# Reading an antibody interface on a putative adenylate kinase

A tryptophan, with a glutamate and a phenylalanine just before it, lies in a helix of the putative adenylate kinase from Methanosarcina mazei. This protein is the target, and the binder is an antibody Fv. Every structure and outcome below is a computer model's view of the interface, not a laboratory measurement.

Target sequence: MLIGLTGTPGTGKTSVSKLLEKRRGWKVVYLNDLIKEEHLYSEVDEERDSVIADMELIRERLSGILEEEKGQHAEKAKVNGEEKENITIIESHLAHYITDIVIVLRAYPPELKKRLEKRGYSEEKINENAEAESIDLILAEAFEWCKKVFEVNTTGRTAEETLGDVEKIIDYILAGKENELQEYIPGSLDWIDSVP

Starting binder: VH: EVQLVQSGAEVKKPGASVKVSCKASGYTFTSYAIHWVRQAPGQGLEWIGWINAGNGNTKYSQKFKGRATLTADTSTSTAYLELSSLRSEDTAVYYCARGTYYKPFDYWGQGTLVTVSS VL: DIVMTQSPDSLAVSLGERATINCKSSQSVLYSSYDKNYLAWYQQKPGQPPKLLIYWASTRESGVPDRFSGSGSGTDFTLTISSLQAEDVAVYYCQQYYSTPTFGQGTKVEIK

Computed backbone of the complex, before any changes:
């Protein structure tokens, strides 16, 4: 099972993903790093200091990773006498373009600004991402591309508390109980007035 | 087949309230927001607000905040717009639209004409 | 709020000819990290609700004929009908969804 973990920069995607690996042993693919390290892009946008991802190269590479994970999971299941779903997490602000199931992390824009300042972002980038968060930009894209979308508010919460929500969502999906995830239905947050 | 079916036309006096219904079918009602958009006769389109049908959360255009109330009944898959303190400039066709508030409005109700006249 | 301004207000075009509608936003609706323009086009025929034609500035909605195309970026956008058909007589609206949704004033397209 492939699950995207996405959100505006600074919402805690990386921290939560690392905790998922540690606590649950699930495979996490840090997609932005993979794209850069393996040159899964068609061009470089020097003006914006970014790369234009090549979705075909990414899908091919992920297909190989998923086949490797299936082989390892099936062998472990035979040895242990357990039959558990194999979980792979795609961590990226691009994850919602390539997964059918996505969890979108959200943060109150003033808090997001503070997080990004600590990471050394420029004022222009901080303002752009705070505005994007206030208008639900990433969430709106997730709804277009993904079959199942869940929303988690990280405002005022630790990475461990956010991890609990993410684990609940995934565990409920695995149990066929996603219709009980009313708390995580998108559209519950309204922060448009939080950005000048 | 996704369908949004609205209640019939209304005639109201200034100062009254109106409540328009929008019954959804053909999709999971609680997984989408319902937006409300109005169009005065011969005029363009004006966004009023949205309601998350799954949890009841709302957002309103500043122009309508305090006068518009959006609700949803998950048992009947029906969204409602209530507009209070009606004035003649509120005469319009009122549409419900499915979109997620995250993407443009892909399905629209047939519209409900609300006429406010003394 | 982001103000959307269309031009022209009305347009008369002969059958089979090209119709071009412009839309300008008061601020950019481009999220540069994804190279995505948060702009949609709607068609509205008399007595009917609007119908979604184009979203993300250039992506056609399912079932929309190939003669409809969208282009532009940032603040300047265009809807083109490459060969006008009789059934294309309508009012066309642009709409941004980068923030609180707002619509252009509409462009009426008629047969010359």

Binder residues carry H: for the heavy chain or L: for the light chain and are numbered sequentially along each; target residues have no prefix. Each design is made from, and compared with, the baseline, meaning the best design so far. The first baseline is the starting binder, which the model cannot place reliably on the target.

## H:tyrosine 101 to arginine

Is this mutation expected to increase affinity for the target?

Prediction: No; the design fares as poorly as the baseline.

The mutation replaces an aromatic ring in CDR-H3 with a long, positive side chain. Neither version settles into a dependable pose, so there are no contacts to compare. The baseline stands.

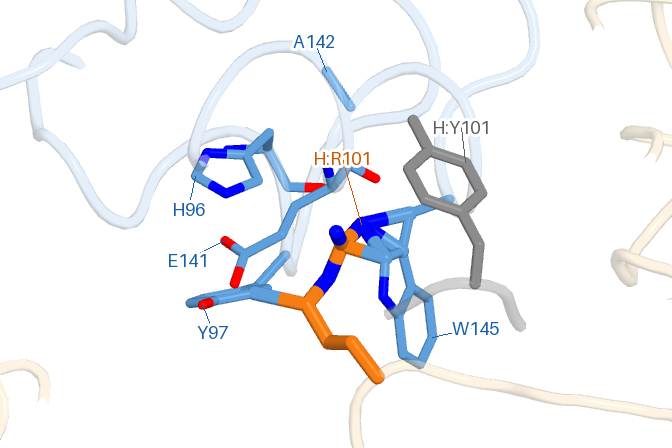
H:tyrosine 101 to arginine, with the old binder overlaid on the new pose, the old side chain gray, the new one orange, and target residues including Tyr97 and Trp145 blue. Each close-up shows one of several predicted models, with close polar atoms joined by dashes; some don't hold up in repeat predictions, and the text doesn't count them.

## H:glycine 99 to histidine

Does this variant retain, exceed or fall short of the baseline's binding?

Prediction: It retains the same poor standing.

Histidine adds bulk and restricts the backbone near the base of CDR-H3, but the binder's placement remains uncertain. The mutation is dropped.

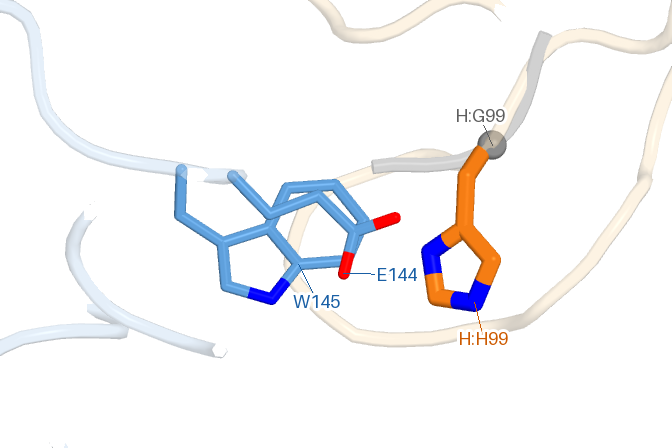
H:glycine 99 to histidine near target Glu144 and Trp145, with the old binder overlaid on the new pose.

## L:tyrosine 34 to histidine, L:aspartate 35 to asparagine and L:proline 101 to arginine

Do these mutations make the association less stable?

Prediction: No, it is expected to become far more stable.

A well-defined pose appears. In CDR-L1, L:His34 rests against His93, Leu94 and Tyr97, hydrogen-bonding to Tyr97 and the His93 backbone. L:Asn35 hydrogen-bonds to Ser50 and the Val51 backbone. In CDR-L3, L:Arg101 forms a salt bridge with Glu144.

Removing a negative charge and adding a positive one plausibly suits this carboxylate-rich surface, although no single mutation can take the credit. All three enter the baseline.

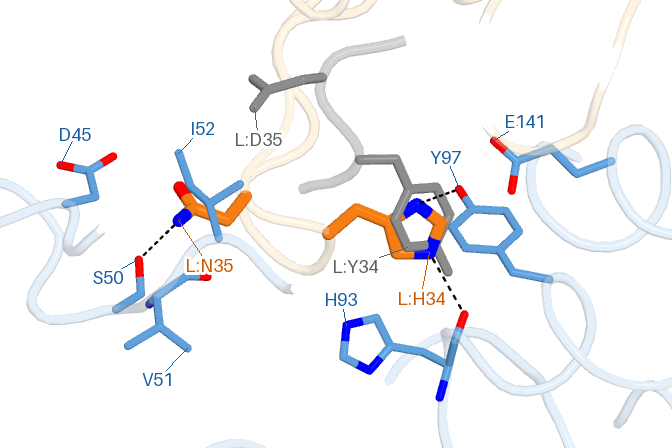
L:tyrosine 34 to histidine and L:aspartate 35 to asparagine, with target Ser50, Val51, His93 and Tyr97.

## H:threonine 100 to valine and L:tyrosine 31 to arginine

What happens to binding when the binder carries this pair?

Prediction: Binding probably deteriorates sharply.

In the baseline, L:Tyr31 of CDR-L1 lies against Glu128, Asn129, Ala132 and Leu137 and hydrogen-bonds to Asn129. H:Thr100 of CDR-H3 only grazes Trp145. The mutant has no reliable pose. Losing the ring from a partly nonpolar patch seems the likelier cause, but valine could also disturb its loop. Neither mutation is kept.

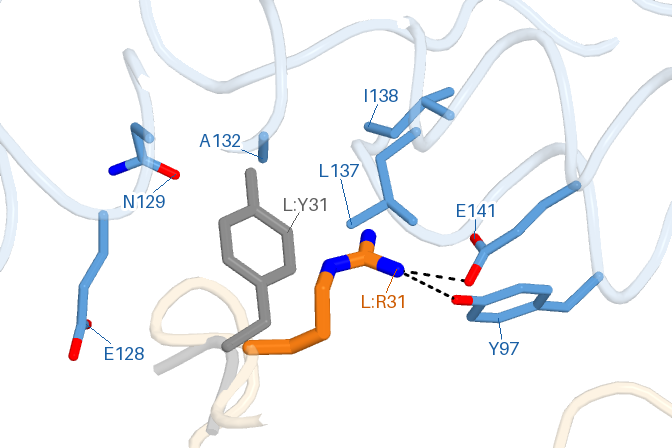
L:tyrosine 31 to arginine, with target Glu128, Asn129, Ala132 and Leu137.

## H:alanine 33 to serine and L:arginine 101 to proline

How does this variant compare with the baseline in affinity?

Prediction: It outperforms the baseline.

H:Ala33 in CDR-H1 touches Glu144. Serine keeps that contact, and its hydroxyl adds a hydrogen bond. Meanwhile, the restored L:Pro101 gives up the salt bridge to the same glutamate and makes no lasting contact. The new hydrogen bond may outweigh that loss, or proline may favor a useful loop shape; the pair cannot distinguish these explanations. Both mutations are carried forward.

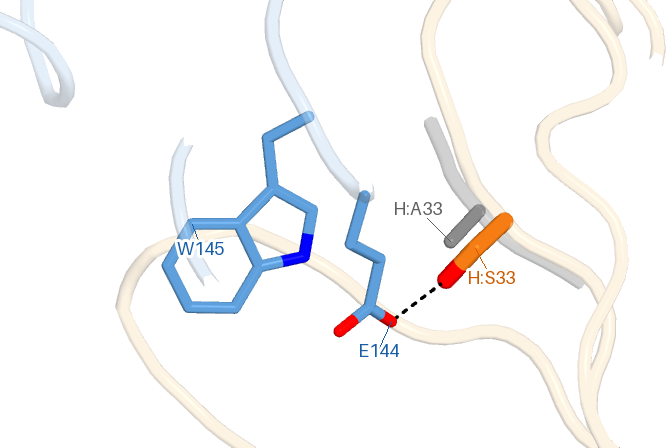
H:alanine 33 to serine, with target Glu144 and Trp145.

## H:asparagine 52 to tyrosine

Is this mutation expected to increase affinity?

Prediction: No; a large decrease is expected.

H:Asn52 in CDR-H2 sits against Glu144 and hydrogen-bonds to the backbone of Phe143 and Glu144. With tyrosine, the model can no longer place the binder with confidence. A compact amide probably fits close to the target's main chain, where a large ring cannot reproduce its bonds. Asparagine stays.

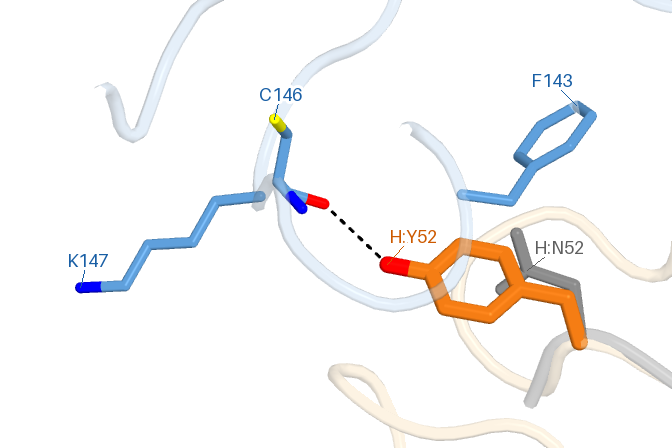
H:asparagine 52 to tyrosine near target Phe143, Cys146 and Lys147, with the old binder overlaid on the new pose.

## H:asparagine 57 to tyrosine

Does this variant retain, exceed or fall short of the baseline's binding?

Prediction: It roughly retains it.

H:Asn57, also in CDR-H2, touches Phe143, and tyrosine reaches Val149 as well. Elsewhere, H:Thr30 and H:Asn55 gain hydrogen bonds, while L:Tyr31 loses its packing against Asn129. This position seems to have room for a ring without gaining from it. The baseline is unchanged.

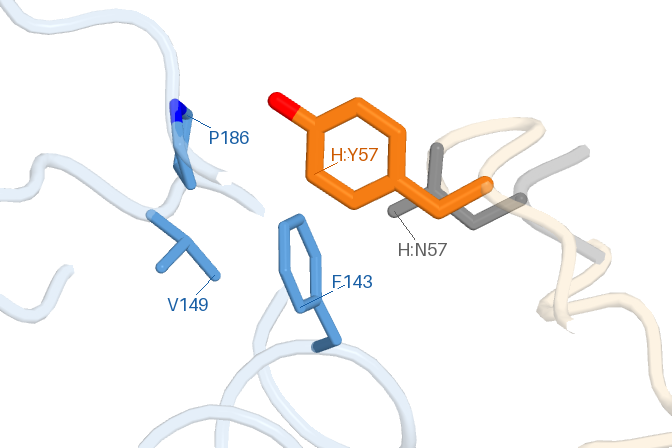
H:asparagine 57 to tyrosine, with target Phe143, Val149 and Pro186.

## H:glycine 54 to aspartate and H:tyrosine 101 to arginine

Does this pair make the association less stable?

Prediction: No, modelled stability is about the same.

In CDR-H2, H:Asp54 touches Lys147, where glycine has no persistent contact. H:Arg101 preserves tyrosine's packing against Tyr97 and Trp145 and adds a salt bridge to Asp100 and a hydrogen bond to the Thr99 backbone. However, it trades tyrosine's hydrogen bond to Arg59 for a close approach of like charges, and CDR-L1 loses contacts with Glu128. Gains and costs may cancel. The pair is not adopted.

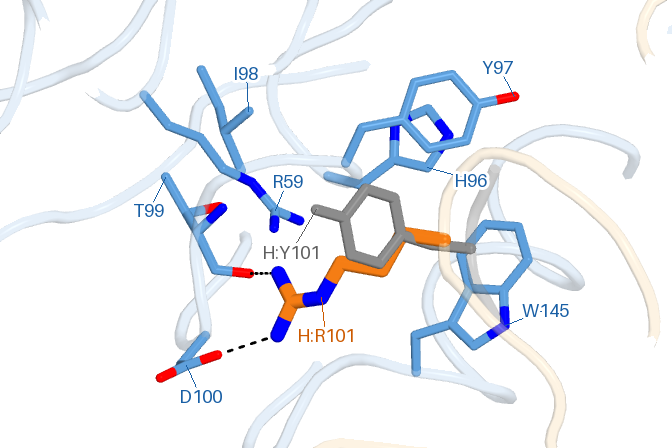
H:tyrosine 101 to arginine, with target Arg59, Tyr97, Asp100 and Trp145.

## H:serine 31 to aspartate

What happens to binding with this mutation?

Prediction: Binding probably stays level.

H:Ser31 in CDR-H1 has no regular partner, whereas aspartate forms a salt bridge with Lys147. Elsewhere, H:Tyr101 loses hold of Arg59, and L:His34 loses its hydrogen bond to Tyr97. Those losses, or the cost of stripping water from the charges, may offset the bridge. The baseline stands.

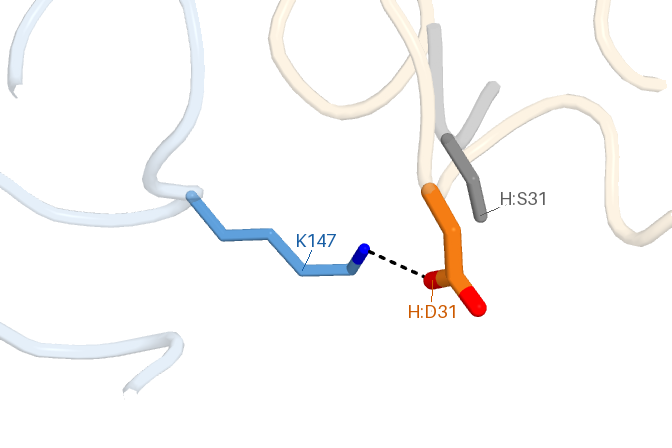
H:serine 31 to aspartate, with target Lys147.

## H:serine 33 to alanine, L:histidine 34 to arginine and L:lysine 36 to serine

How does this variant's affinity compare with the baseline's?

Prediction: It falls short.

H:Ala33 cannot make serine's hydrogen bond to Glu144. L:Arg34 keeps histidine's contacts and adds a salt bridge to Glu141. In the same loop, L:Lys36 only brushes Ile52, and serine makes no consistent contact. The missing H:Ser33 hydroxyl is a reasonable suspect, given the earlier gain that included it, but either light-chain mutation could contribute. All three are discarded.

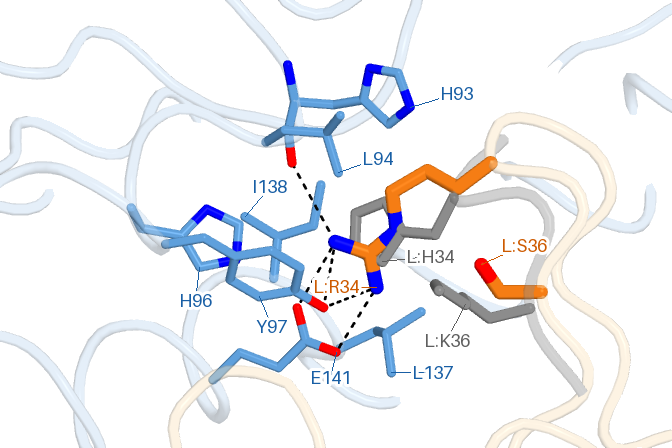
L:histidine 34 to arginine and L:lysine 36 to serine, with target His93, Tyr97 and Glu141.

## H:glycine 54 to aspartate, H:tyrosine 101 to arginine and L:proline 101 to arginine

Are these mutations expected to increase affinity?

Prediction: Yes, an increase is expected.

H:Asp54 forms a salt bridge with Lys147 and L:Arg101 with Glu144, each replacing a residue with no stable contact. H:Arg101 gives up tyrosine's contacts with Arg59 but still lies against Tyr97 and Trp145. It also pairs with Asp100 and hydrogen-bonds to the backbone of His96, Tyr97, Thr99 and Trp145. Neighboring H:Tyr102 takes over the bond to Arg59.

The heavy-chain pair alone leaves predicted binding level, so L:Arg101 makes the difference here. An earlier design improves while losing that arginine, so its value may depend on its neighbors. All three mutations join the baseline.

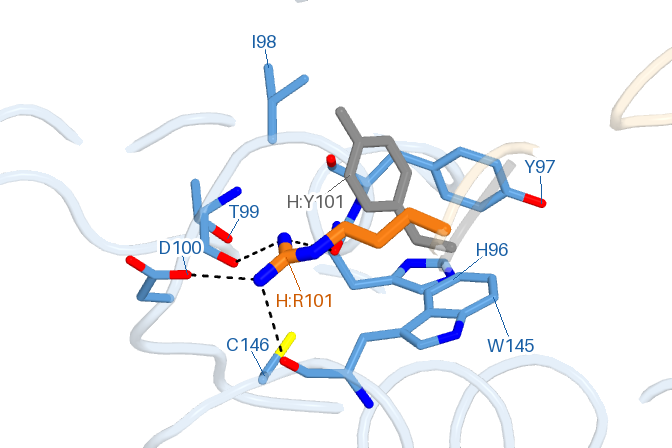
H:tyrosine 101 to arginine, with target His96, Tyr97, Thr99, Asp100 and Trp145.

## H:serine 31 to aspartate and L:histidine 34 to tyrosine

Does this variant retain, exceed or fall short of the baseline's binding?

Prediction: It exceeds it.

H:Asp31 again turns an idle position into a salt bridge with Lys147. The restored L:Tyr34 keeps histidine's packing against His93, Leu94 and Tyr97 and its bond to the His93 backbone, while adding hydrogen bonds to His96 and Glu141. The aspartate's earlier neutral result points toward tyrosine's longer reach as the explanation, but that comparison uses a different baseline. Both mutations are kept.

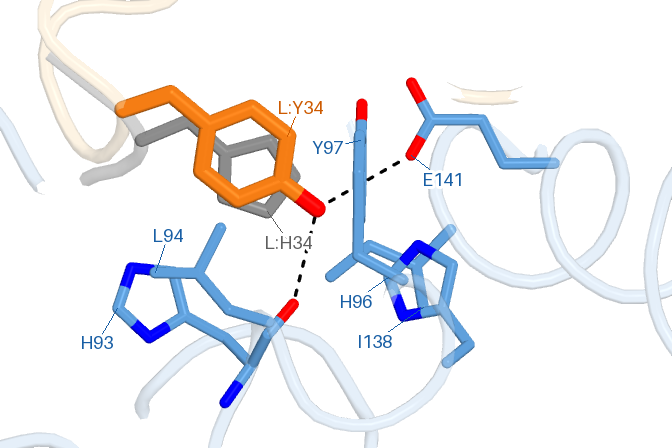
L:histidine 34 to tyrosine, with target His93, His96, Tyr97 and Glu141.

## L:arginine 101 to tyrosine

Does this mutation make the association less stable?

Prediction: No, computed stability is about the same.

Tyrosine replaces the salt bridge to Glu144 with a hydrogen bond. L:Ser32 gains contact with Arg48, while H:Asn57 and H:Tyr102 lose bonds to Phe143 and Arg59, respectively. Reaching Glu144 with a donor may matter more here than charge. Arginine stays.

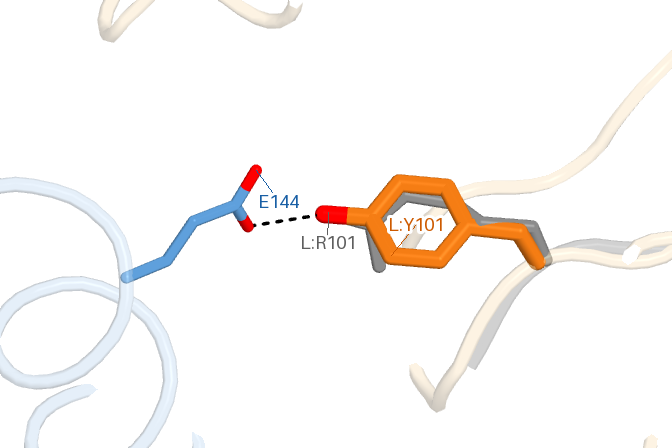
L:arginine 101 to tyrosine, with target Glu144.

## H:arginine 101 to isoleucine

What happens to binding with this mutation?

Prediction: Binding probably stays level.

Isoleucine forfeits arginine's backbone hydrogen bonds and Asp100 salt bridge, but nestles against His96, Tyr97, Glu141 and Trp145. H:Tyr102 gains contact with Trp145, L:Asp1 bonds to the target's C-terminal backbone, and L:Tyr34 loses its bonds to His96 and Glu141. Nonpolar packing may compensate for the lost polar contacts. The baseline keeps arginine.

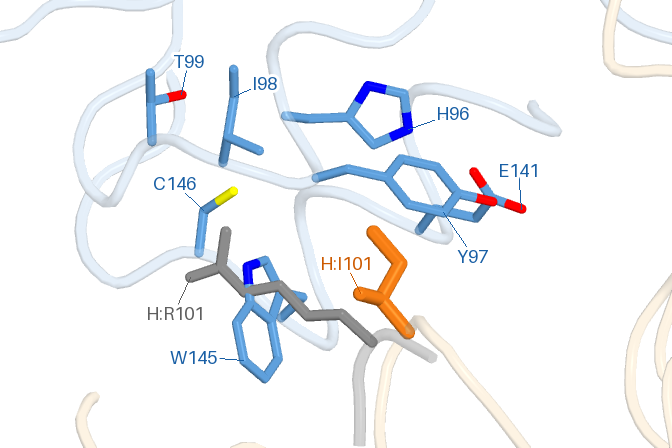
H:arginine 101 to isoleucine, with target His96, Tyr97, Glu141 and Trp145.

## What the predictions favor

The best design overall is the one formed by adding H:serine 31 to aspartate and L:histidine 34 to tyrosine. It is predicted to bind far better than the start, from which it differs by H:Asp31, H:Ser33, H:Asp54, H:Arg101, L:Asn35 and L:Arg101.

Final binder: VH: EVQLVQSGAEVKKPGASVKVSCKASGYTFTDYSIHWVRQAPGQGLEWIGWINADNGNTKYSQKFKGRATLTADTSTSTAYLELSSLRSEDTAVYYCARGTRYKPFDYWGQGTLVTVSS VL: DIVMTQSPDSLAVSLGERATINCKSSQSVLYSSYNKNYLAWYQQKPGQPPKLLIYWASTRESGVPDRFSGSGSGTDFTLTISSLQAEDVAVYYCQQYYSTRTFGQGTKVEIK

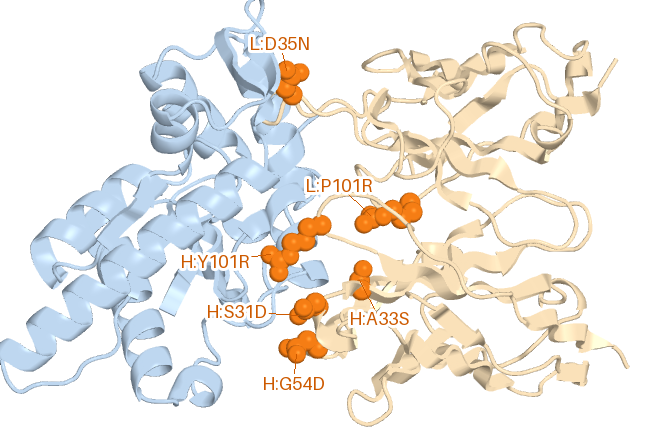
The whole final complex, with the target pale blue, the binder pale orange and side chains that differ from the start as orange spheres.

The predictions favor surrounding Glu144 with hydrogen-bond donors: H:Ser33, H:His35, and arginine or tyrosine at L:101. They also favor compact H:Asn52 against the adjacent backbone. Aspartates at H:31 and H:54 complement Lys147, though neither is shown to help alone.

Aromatic residues carry much of the light-chain interface, with L:Tyr31 against Ala132 and Leu137, and L:Tyr34 against His93, Leu94 and Tyr97. Neutral L:Asn35, near Asp45, appears in every confidently placed design but is never tested alone. At H:101, tyrosine, arginine and isoleucine all contact Tyr97 and Trp145, suggesting that this position needs packing more than a particular charge.

The predictions argue against a bulky ring at H:52 and, less certainly, against losing the ring at L:31 or the hydroxyl at H:33. They also warn against counting on an added salt bridge, which accompanies better, unchanged and worse designs alike.